Designing a nanobody against a DfsB family protein

The target is a DfsB family protein from Alphaproteobacteria, possibly a single domain of it. The site is a largely helical surface with adjoining loops.

Target sequence: MAATTRDELPATNLKEYRKLEALIADLSGEQATIKDDDDTSIKDVIGHRAHWIDLFLGRYEDGQAGKEVSFPAPGYKWNQLKAYNAALREAQAGLSWDEAREPLSANHARLVAFVTRHDDADLYGGPMQGASNDWTPGRWAQAAGPSHCRSAAKHIRQILKRRAR

Starting nanobody: QVQLQESGGGLVQAGGSLRLSCAASGRIESILLMGWYRQAPGKERELVATIIFDDFEMYADSVRGRFTIARDNAKNTVYLQMNSLNPEDTAVYYCNAFMVDPSGDSGRKYWGQGTQVTVSS

The predicted pose of the binder on its target:
């Protein structure tokens, strides 16, 4: 369930993060780095979610500073998201499992702080400043945090089931 | 085709600083990612730092807080500022670039020839 008010967002964010963290807490680096059929490891799933929290927070700061918000990145459009994500996987490929998972915890904490320090008007009063769509900052935060954690947990459970005999 | 050329390596005393540069040439318009790896004698090549565009920096734990990666997209050059060097930083440092076509269906890695960094005690 996606949060639609300021009061729901912190609880949903914590809930989905805790589910994901519990799922990966005891995985070894070997388990996390095995590539599956779509050339994706558990490490890749986790690194992707950590990065997209950072991306959201950076785009929010750009908009607040009066800069153009470029999504997913400067020089990229929505139809190039696949290429952006390929570059991200390559950038993260040399990280150990521990190095890749640490940013998720850190960026979750940054997202919690973001949601906590903003009121309903900030999060849901209107579109994110500088963005080209009508998504509110709260909707972006929901996508970057809880929604991504939920989909990551679902994906990781499927991977682990396939590996089980 | 992309070609990468490192410069700025050399001999430095422990506690010192060096700045490495890596210039890209050729078909450079599709380079999303540039980075630095290093290989010490008897060890595997390891990540030092990467940067997507000039925006998102990633560092290995062993260099975090001491090294800074920066990219000048106008010059298609990546830099590695190395501070507080210690003998364990002695290695050949390799620049790399990752090019992905706009469809995202394929990517190619390119490596430089390497530049030696030697940190004496």
């Amino acid at each position: 369930m996606a949060a639609t008010t300021r009061d729901e967002l912190p609880a949903t964010n914590l809930k989905e993060y805790r589910k994901l963290e519990a799922l990966i807490a005891d995985l070894s680096g070997e388990q996390a780095t095995i590539k599956d059929d779509d050339d994706t490891s558990i490490k890749d799933v986790i690194g992707h979610r950590a990065h997209w929290i950072d991306l959201f927070l950076g785009r929010y700061e750009d908009g607040q500073a009066g800069k153009e918000v470029s999504f997913p990145a400067p020089g990229y459009k929505w139809n190039q998201l696949k290429a952006y994500n390929a570059a991200l996987r390559e950038a993260q490929a040399g990280l150990s499992w521990d190095e890749a998972r640490e940013p998720l915890s850190a960026n979750h904490a940054r997202l919690v702080a973001f949601v906590t320090r903003h009121d309903d008007a900030d999060l849901y009063g209107g579109p994110m400043q500088g963005a080209s769509n009508d998504w509110t900052p709260g909707r972006w935060a929901q996508a970057a945090g809880p929604s991504h954690c939920r989909s990551a947990a679902k994906h990781i459970r499927q991977i682990l089931k396939r590996r089980a005999r | 085709q992309v070609q990468l050329q490192e410069s700025g390596g050399g001999l430095v005393q422990a506690g010192g600083s060096l700045r490495l540069s890596c210039a890209a040439s050729g078909r450079i318009e599709s380079i999303l990612l540039m980075g630095w790896y290093r290989q010490a004698p008897g060890k595997e090549r390891e990540l030092v730092a990467t940067i997507i565009f000039d925006d998102f920096e990633m560092y290995a734990d062993s260099v975090r807080g001491r090294f800074t990666i920066a990219r000048d997209n106008a010059k298609n050059t990546v830099y590695l500022q190395m501070n507080s060097l210690n003998p364990e930083d002695t290695a050949v440092y390799y620049c790399n670039a990752f090019m992905v076509d706009p469809s995202g269906d394929s990517g190619r890695k390119y490596w430089g020839q390497g530049t030696q960094v030697t940190v004496s005690s």

Residues are numbered sequentially along each chain, rather than by an antibody scheme. All structures and outcomes here are computed predictions, with no experimental measurement behind them.

One target helix presents Ala83, Ala86, Ala87 and Ala91 among the larger Lys82, Tyr84, Leu88 and Glu90. Nearby are His51 on another helix, the loop from Ala73 to Tyr76, and a loop carrying Gly94 and Leu95. The nanobody starts with all three CDRs and some framework against this surface. Each variant is built on and compared with the current lead, initially the starting design.

The first variant has isoleucine in place of Phe98, a CDR3 residue lying against the target's Ala87 and Glu90. This is predicted to weaken binding greatly, and the starting design is kept. No reliable pose emerges, perhaps because a short, branched side chain cannot cover the helix as the flat ring does.

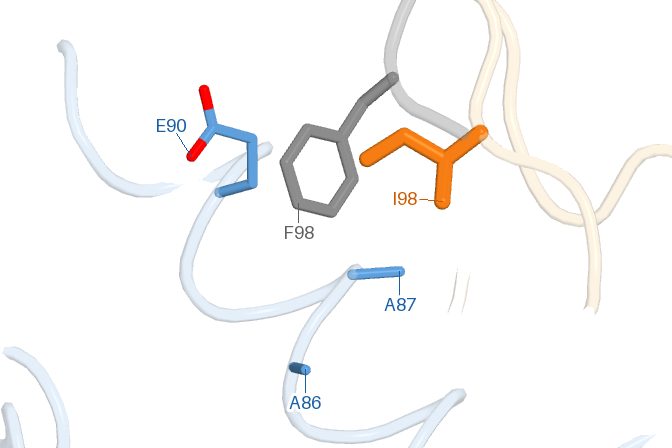
Isoleucine (new, orange) in place of Phe98 (old, gray), with target residues Ala86, Ala87 and Glu90 in blue. In every panel, a dashed line is a polar contact in that particular model; the text counts only contacts that most of the models share.

Also in CDR3, glutamine goes in place of Val100, which rests on the target's Ala83 and Ala86. Predicted affinity increases, and this becomes the current lead. The glutamine only grazes target Gln80 and Ala83, but binder Leu32, Ile52 and Phe53 gain contacts with the target loop at Gly75 and Tyr76, including a backbone hydrogen bond from Leu32. Binder Asp105 loses its salt bridge to target Lys82. The benefit may come from the nanobody settling toward that loop.

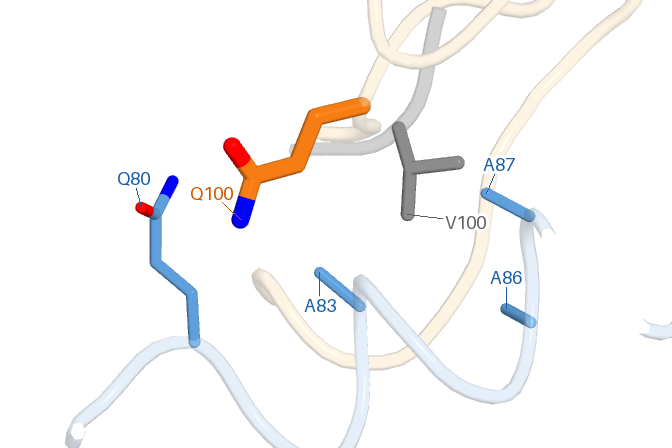
Glutamine in place of Val100, with target Gln80, Ala83, Ala86 and Ala87.

The next variant pairs glutamate in place of Tyr59, in CDR2, with tryptophan in place of Phe98. The tyrosine just brushes target Leu95, while the phenylalanine covers target Ala86, Ala87 and Glu90. The modelled interface deteriorates sharply, and neither mutation is kept. The nanobody cannot be placed with confidence. The larger ring may crowd the helix, but the new charge could also be responsible.

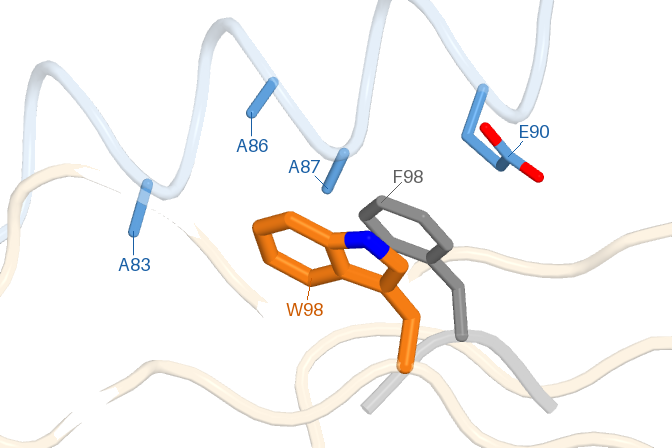
Tryptophan in place of Phe98, with target Ala83, Ala86, Ala87 and Glu90.

Glutamate in place of Asp105 lengthens a CDR3 side chain that scarcely reaches the target's Lys82 and Ala86. Predicted affinity is essentially unchanged, so aspartate stays. The glutamate does form a salt bridge with that lysine, but the cost of ordering and desolvating two flexible side chains probably offsets the attraction.

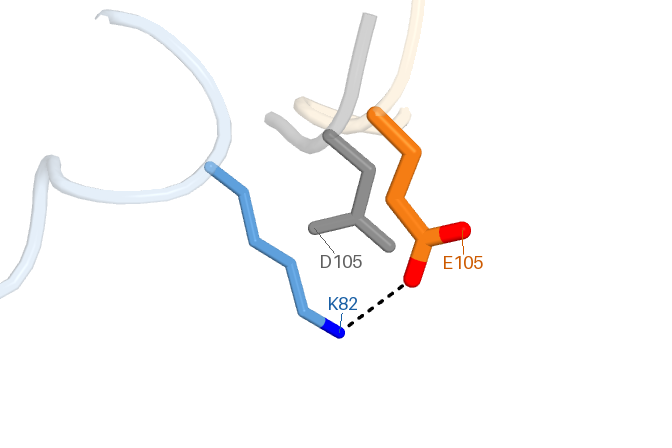
Glutamate in place of Asp105, with target Lys82.

In CDR2, leucine is tried in place of Thr50, which sits against target Ala91. The mutation is computed to be highly unfavorable and is dropped. There is no dependable pose to inspect, though a plausible reading is that leucine needs more room than this spot offers.

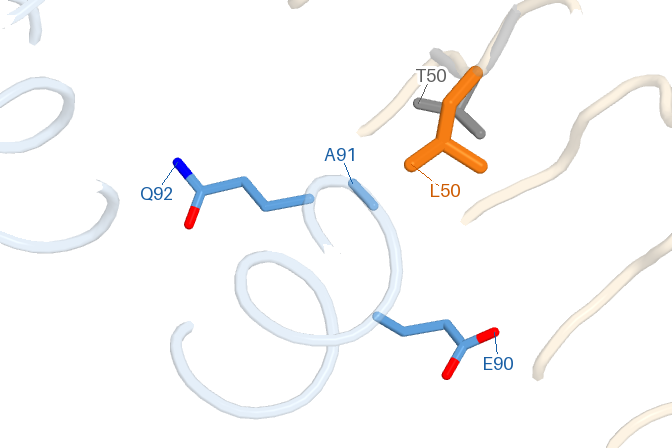
Leucine in place of Thr50, overlaid on the earlier design's pose, with target Glu90, Ala91 and Gln92.

Asparagine in place of Met58 alters a CDR2 contact with the target's Ala91 and Gln92. Predicted affinity decreases steeply, and the current lead stands. The complex has no convincing arrangement. Likely the short, polar amide gives up hydrophobic contact without finding hydrogen bonds in return.

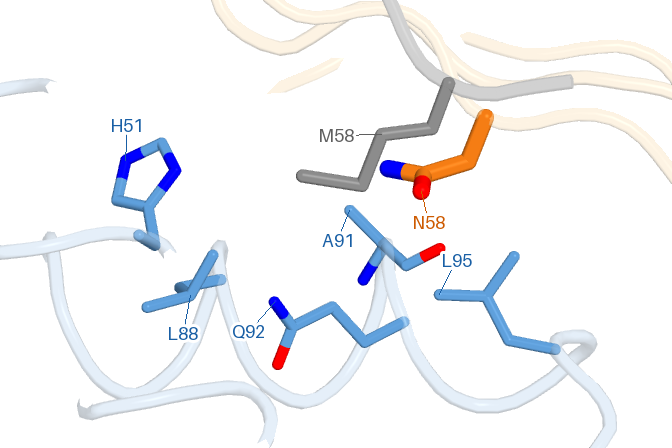
Asparagine in place of Met58, with target His51, Leu88, Ala91, Gln92 and Leu95.

Over in CDR1, tyrosine goes in place of Leu33, which touches target Ala87, Glu90 and Ala91. This is predicted to diminish binding, so leucine is retained. Tyrosine meets the same residues, and the contacts alone do not explain the loss. Its bulk may be awkward so near the helix.

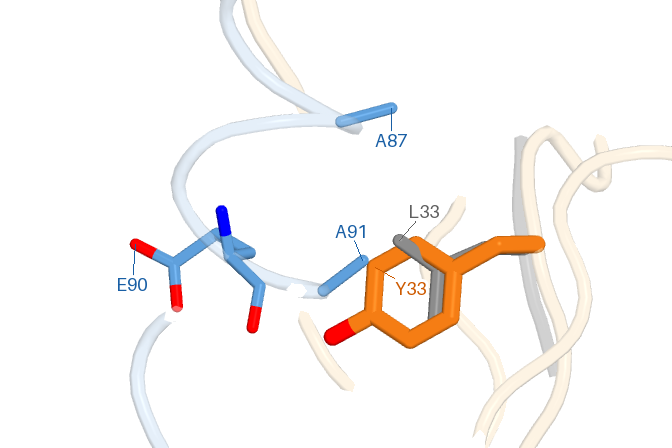
Tyrosine in place of Leu33, with target Ala87, Glu90 and Ala91.

Another variant carries methionine in place of Ile52, a CDR2 residue nestled among the target's Tyr76, Tyr84, Leu88 and Ala91. The modelled interface improves, and the mutation is carried forward. Methionine keeps those partners and adds target Ala87. Binder Phe53 gains packing and a backbone hydrogen bond with target Tyr76, and binder Asp54 reaches target Ala73, although framework Leu47 leaves target Gly94 and Leu95. A flexible, unbranched chain probably follows this hydrophobic patch more closely.

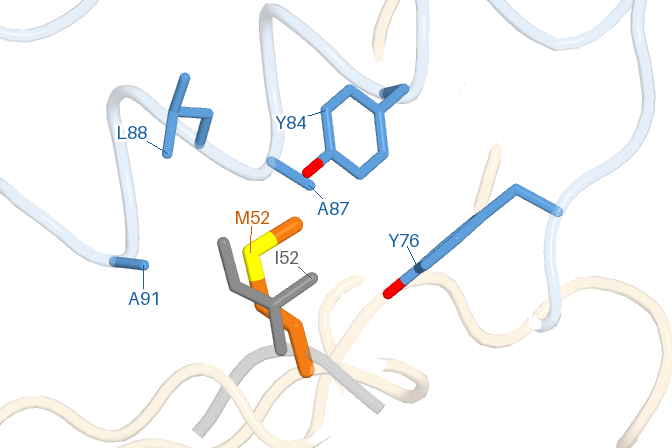
Methionine in place of Ile52, with target Tyr76, Tyr84, Ala87, Leu88 and Ala91.

Next comes aspartate in place of Leu33, which now leans on target Ala87 and Glu90. Binding is predicted to weaken severely, and the variant is set aside. It yields no trustworthy pose, presumably because a carboxylate is poorly suited to lie beside an alanine methyl group and another acid.

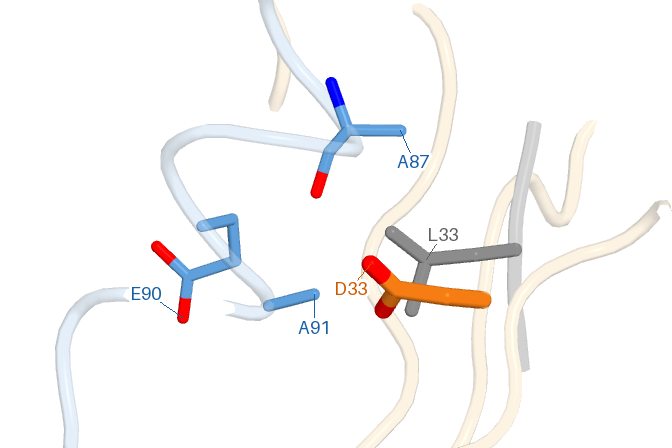
Aspartate in place of Leu33, with target Ala87, Glu90 and Ala91.

Tyrosine in place of Phe53 is combined with glutamine in place of Phe98. The former phenylalanine, in CDR2, contacts target Tyr76 and shares a backbone hydrogen bond with it; the latter lies over target Ala86, Ala87 and Glu90. Together they are computed to be strongly unfavorable, leaving the current lead as it is. The binding geometry becomes uncertain. Losing the ring at position 98 is a reasonable suspect, given the isoleucine result, but the two effects cannot be separated.

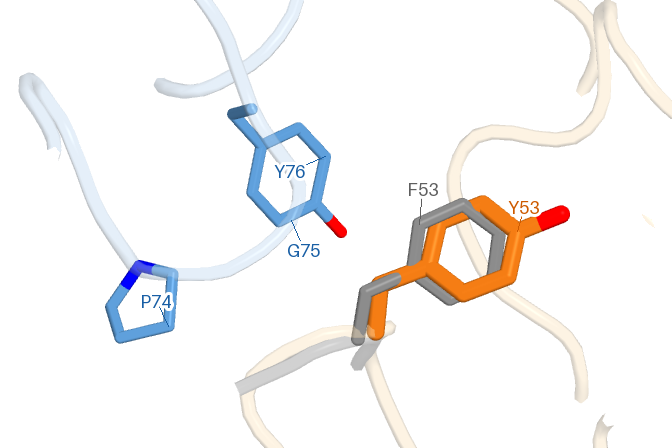
Tyrosine in place of Phe53, with target Pro74, Gly75 and Tyr76.

Another pair puts valine in place of Leu33 and tyrosine in place of Phe56. The leucine contacts target Ala87 and Glu90, and the CDR2 phenylalanine contacts target His51 and Leu88. The combination is predicted to boost binding, and both mutations enter the current lead. Valine sits on target Ala87 and Ala91, while tyrosine keeps only the histidine. Binder Thr50 gains a hydrogen bond to the backbone of target Ala91, and binder Leu47 returns to target Gly94 and Leu95, though the backbone hydrogen bonds to target Tyr76 are lost. The nanobody may be seated closer to the end of the helix, but neither mutation can be credited alone.

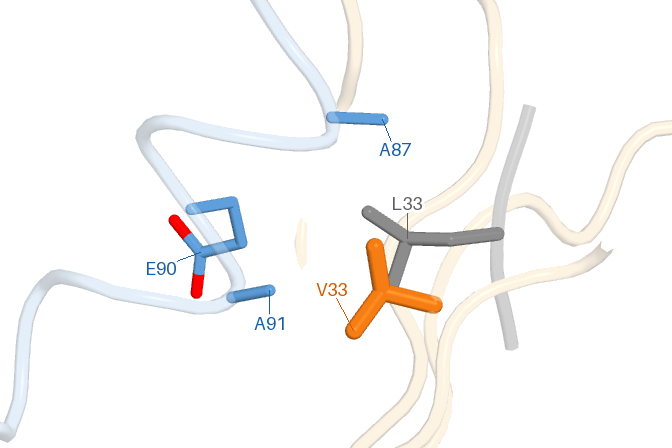
Valine in place of Leu33, with target Ala87, Glu90 and Ala91.

Lysine then goes in place of Met52, whose target neighbors are Tyr84, Ala87, Leu88 and Ala91. A large decrease in predicted affinity follows, and methionine stays. No well-defined complex is obtained. The two side chains are similarly long and flexible, so the likely problem is burying a charge in a nonpolar patch.

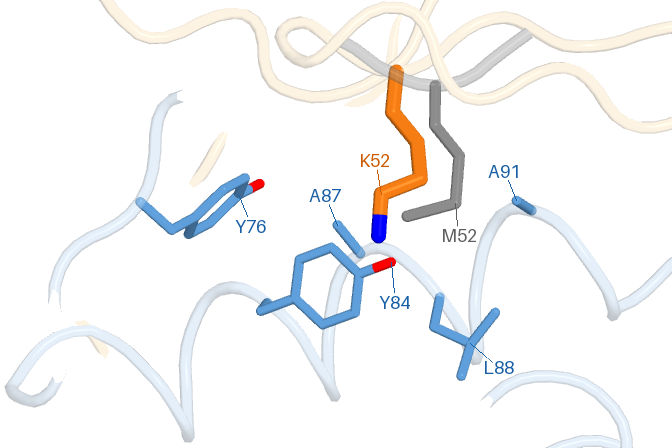
Lysine in place of Met52, with target Tyr76, Tyr84, Ala87, Leu88 and Ala91.

With asparagine in place of Phe98, the mutation again falls on the ring covering target Ala87 and Glu90. The modelled interface deteriorates badly, and phenylalanine is kept. The pose is unresolved; like isoleucine, a small amide probably cannot supply the broad contact of the ring.

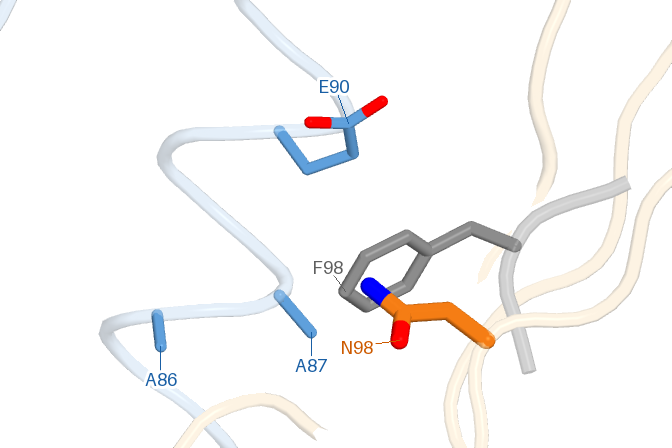
Asparagine in place of Phe98, with target Ala86, Ala87 and Glu90.

Valine in place of Met58 shortens the side chain facing target Ala91 and Gln92. This is predicted to strengthen binding, and the variant becomes the current lead. Valine holds on to target Ala91 and exchanges Gln92 for Leu95, while binder Tyr56 picks up target Leu88. Set beside the asparagine result, this suggests that a compact residue suits the position provided it is hydrophobic.

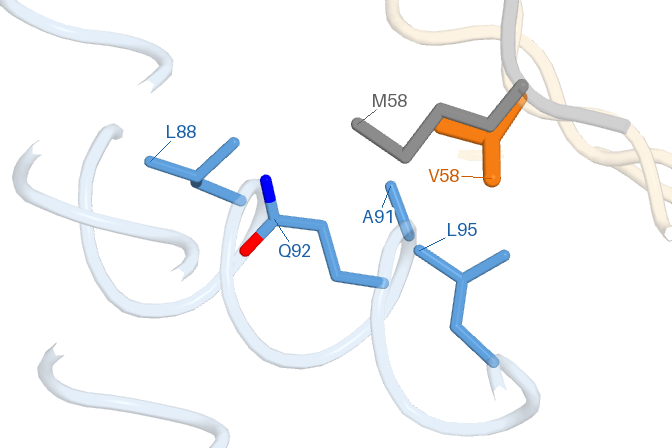
Valine in place of Met58, with target Leu88, Ala91, Gln92 and Leu95.

The following variant has methionine in place of Tyr56, which touches target His51 and Leu88, and arginine in place of Lys109, a CDR3 residue resting on target Glu90. Predicted affinity decreases, so neither is adopted. Arginine forms a salt bridge with the glutamate, but methionine reaches only the histidine, and binder Phe98 loses target Ala87. The lost packing may outweigh the new ion pair, although the share of each mutation is unknown.

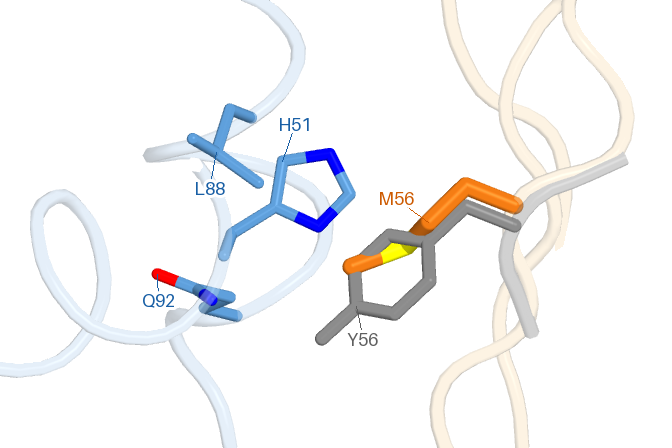
Methionine in place of Tyr56, with target His51, Leu88 and Gln92.

Isoleucine in place of Val58 comes together with arginine in place of Phe98. The valine contacts target Ala91 and Leu95, and the ring contacts target Ala87 and Glu90. The pair is predicted to diminish binding greatly and is discarded. Isoleucine adds target Gln92, and arginine lies along target Ala86 and Ala87 with a salt bridge to Glu90. Backbone hydrogen bonds to target Tyr76 reappear, but binder Leu32, Val33 and Leu47 lose their respective contacts with target Ala87, Ala91 and Leu95. Polar gains again seem a poor exchange for hydrophobic fit, whichever mutation drives the shift.

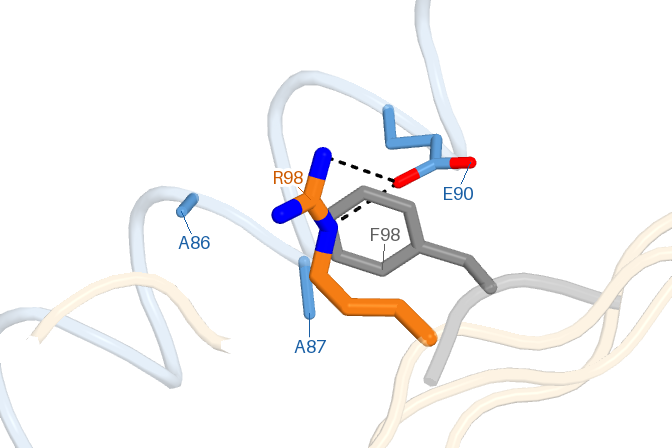
Arginine in place of Phe98, with target Ala86, Ala87 and Glu90.

Asparagine in place of the binder's Asp54 neutralizes a CDR2 residue that touches target Ala73, Pro74 and Tyr84 and hydrogen bonds to that tyrosine. Predicted affinity holds about level, and the current lead is unchanged. The amide preserves all these interactions, suggesting that shape and hydrogen bonding matter more here than charge.

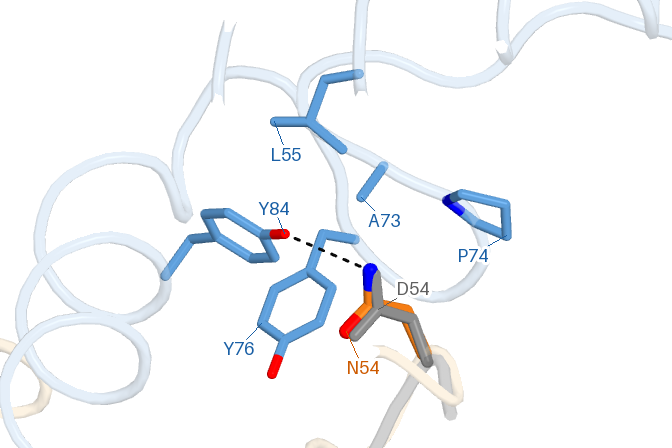
Asparagine in place of binder Asp54, with target Leu55, Ala73, Pro74, Tyr76 and Tyr84.

Methionine in place of Thr50 is paired with asparagine in place of Tyr56. The threonine sits on target Ala91 and hydrogen bonds to its backbone, while the tyrosine meets target His51 and Leu88. The variant is computed to be very unfavorable and is not kept. It has no credible pose. Crowding at position 50 would agree with the leucine result, but losing the threonine hydroxyl or the ring at 56 could also contribute.

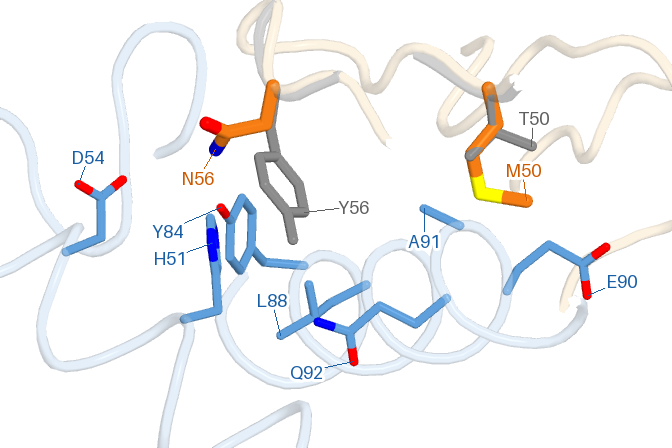
Asparagine in place of Tyr56 and methionine in place of Thr50, overlaid on the earlier design's pose, with target residues including His51, Leu88 and Ala91.

The best design overall carries Val33, Met52, Tyr56, Val58 and Gln100 as its changes from the start. It is predicted to bind far better than the starting nanobody, and its interface is modelled with confidence.

Final sequence: QVQLQESGGGLVQAGGSLRLSCAASGRIESILVMGWYRQAPGKERELVATIMFDDYEVYADSVRGRFTIARDNAKNTVYLQMNSLNPEDTAVYYCNAFMQDPSGDSGRKYWGQGTQVTVSS

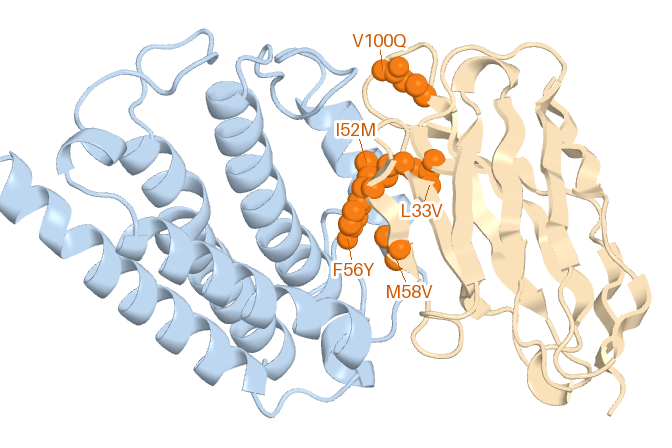
The whole final complex, with the target in pale blue, the nanobody in pale orange and the side chains that differ from the start as orange spheres.

What the predictions favor against this target is close, mostly hydrophobic packing around its Ala87, Leu88 and Ala91. On the binder, that means phenylalanine at 98, where every variant with a replacement fares much worse, a flexible nonpolar methionine at 52, and a compact valine at 58. Position 50 appears to need something small, such as threonine, which can also hydrogen bond to the helix backbone. Valine at 33 and tyrosine at 56 are favored as a pair. Around this core, binder Leu32 and Phe53 cover target Tyr76, binder Leu47 meets target Gly94 and Leu95, and either aspartate or asparagine at binder position 54 hydrogen bonds to target Tyr84. Glutamine is preferred to valine at 100 despite making little contact.

The predictions argue against lysine at 52, aspartate or a bulky ring at 33, a short polar residue at 58 and larger side chains at 50. Added salt bridges to the target's Lys82 or Glu90 bring no net predicted gain in the variants that form them, so they are a poor reason to give up nonpolar packing on the helix.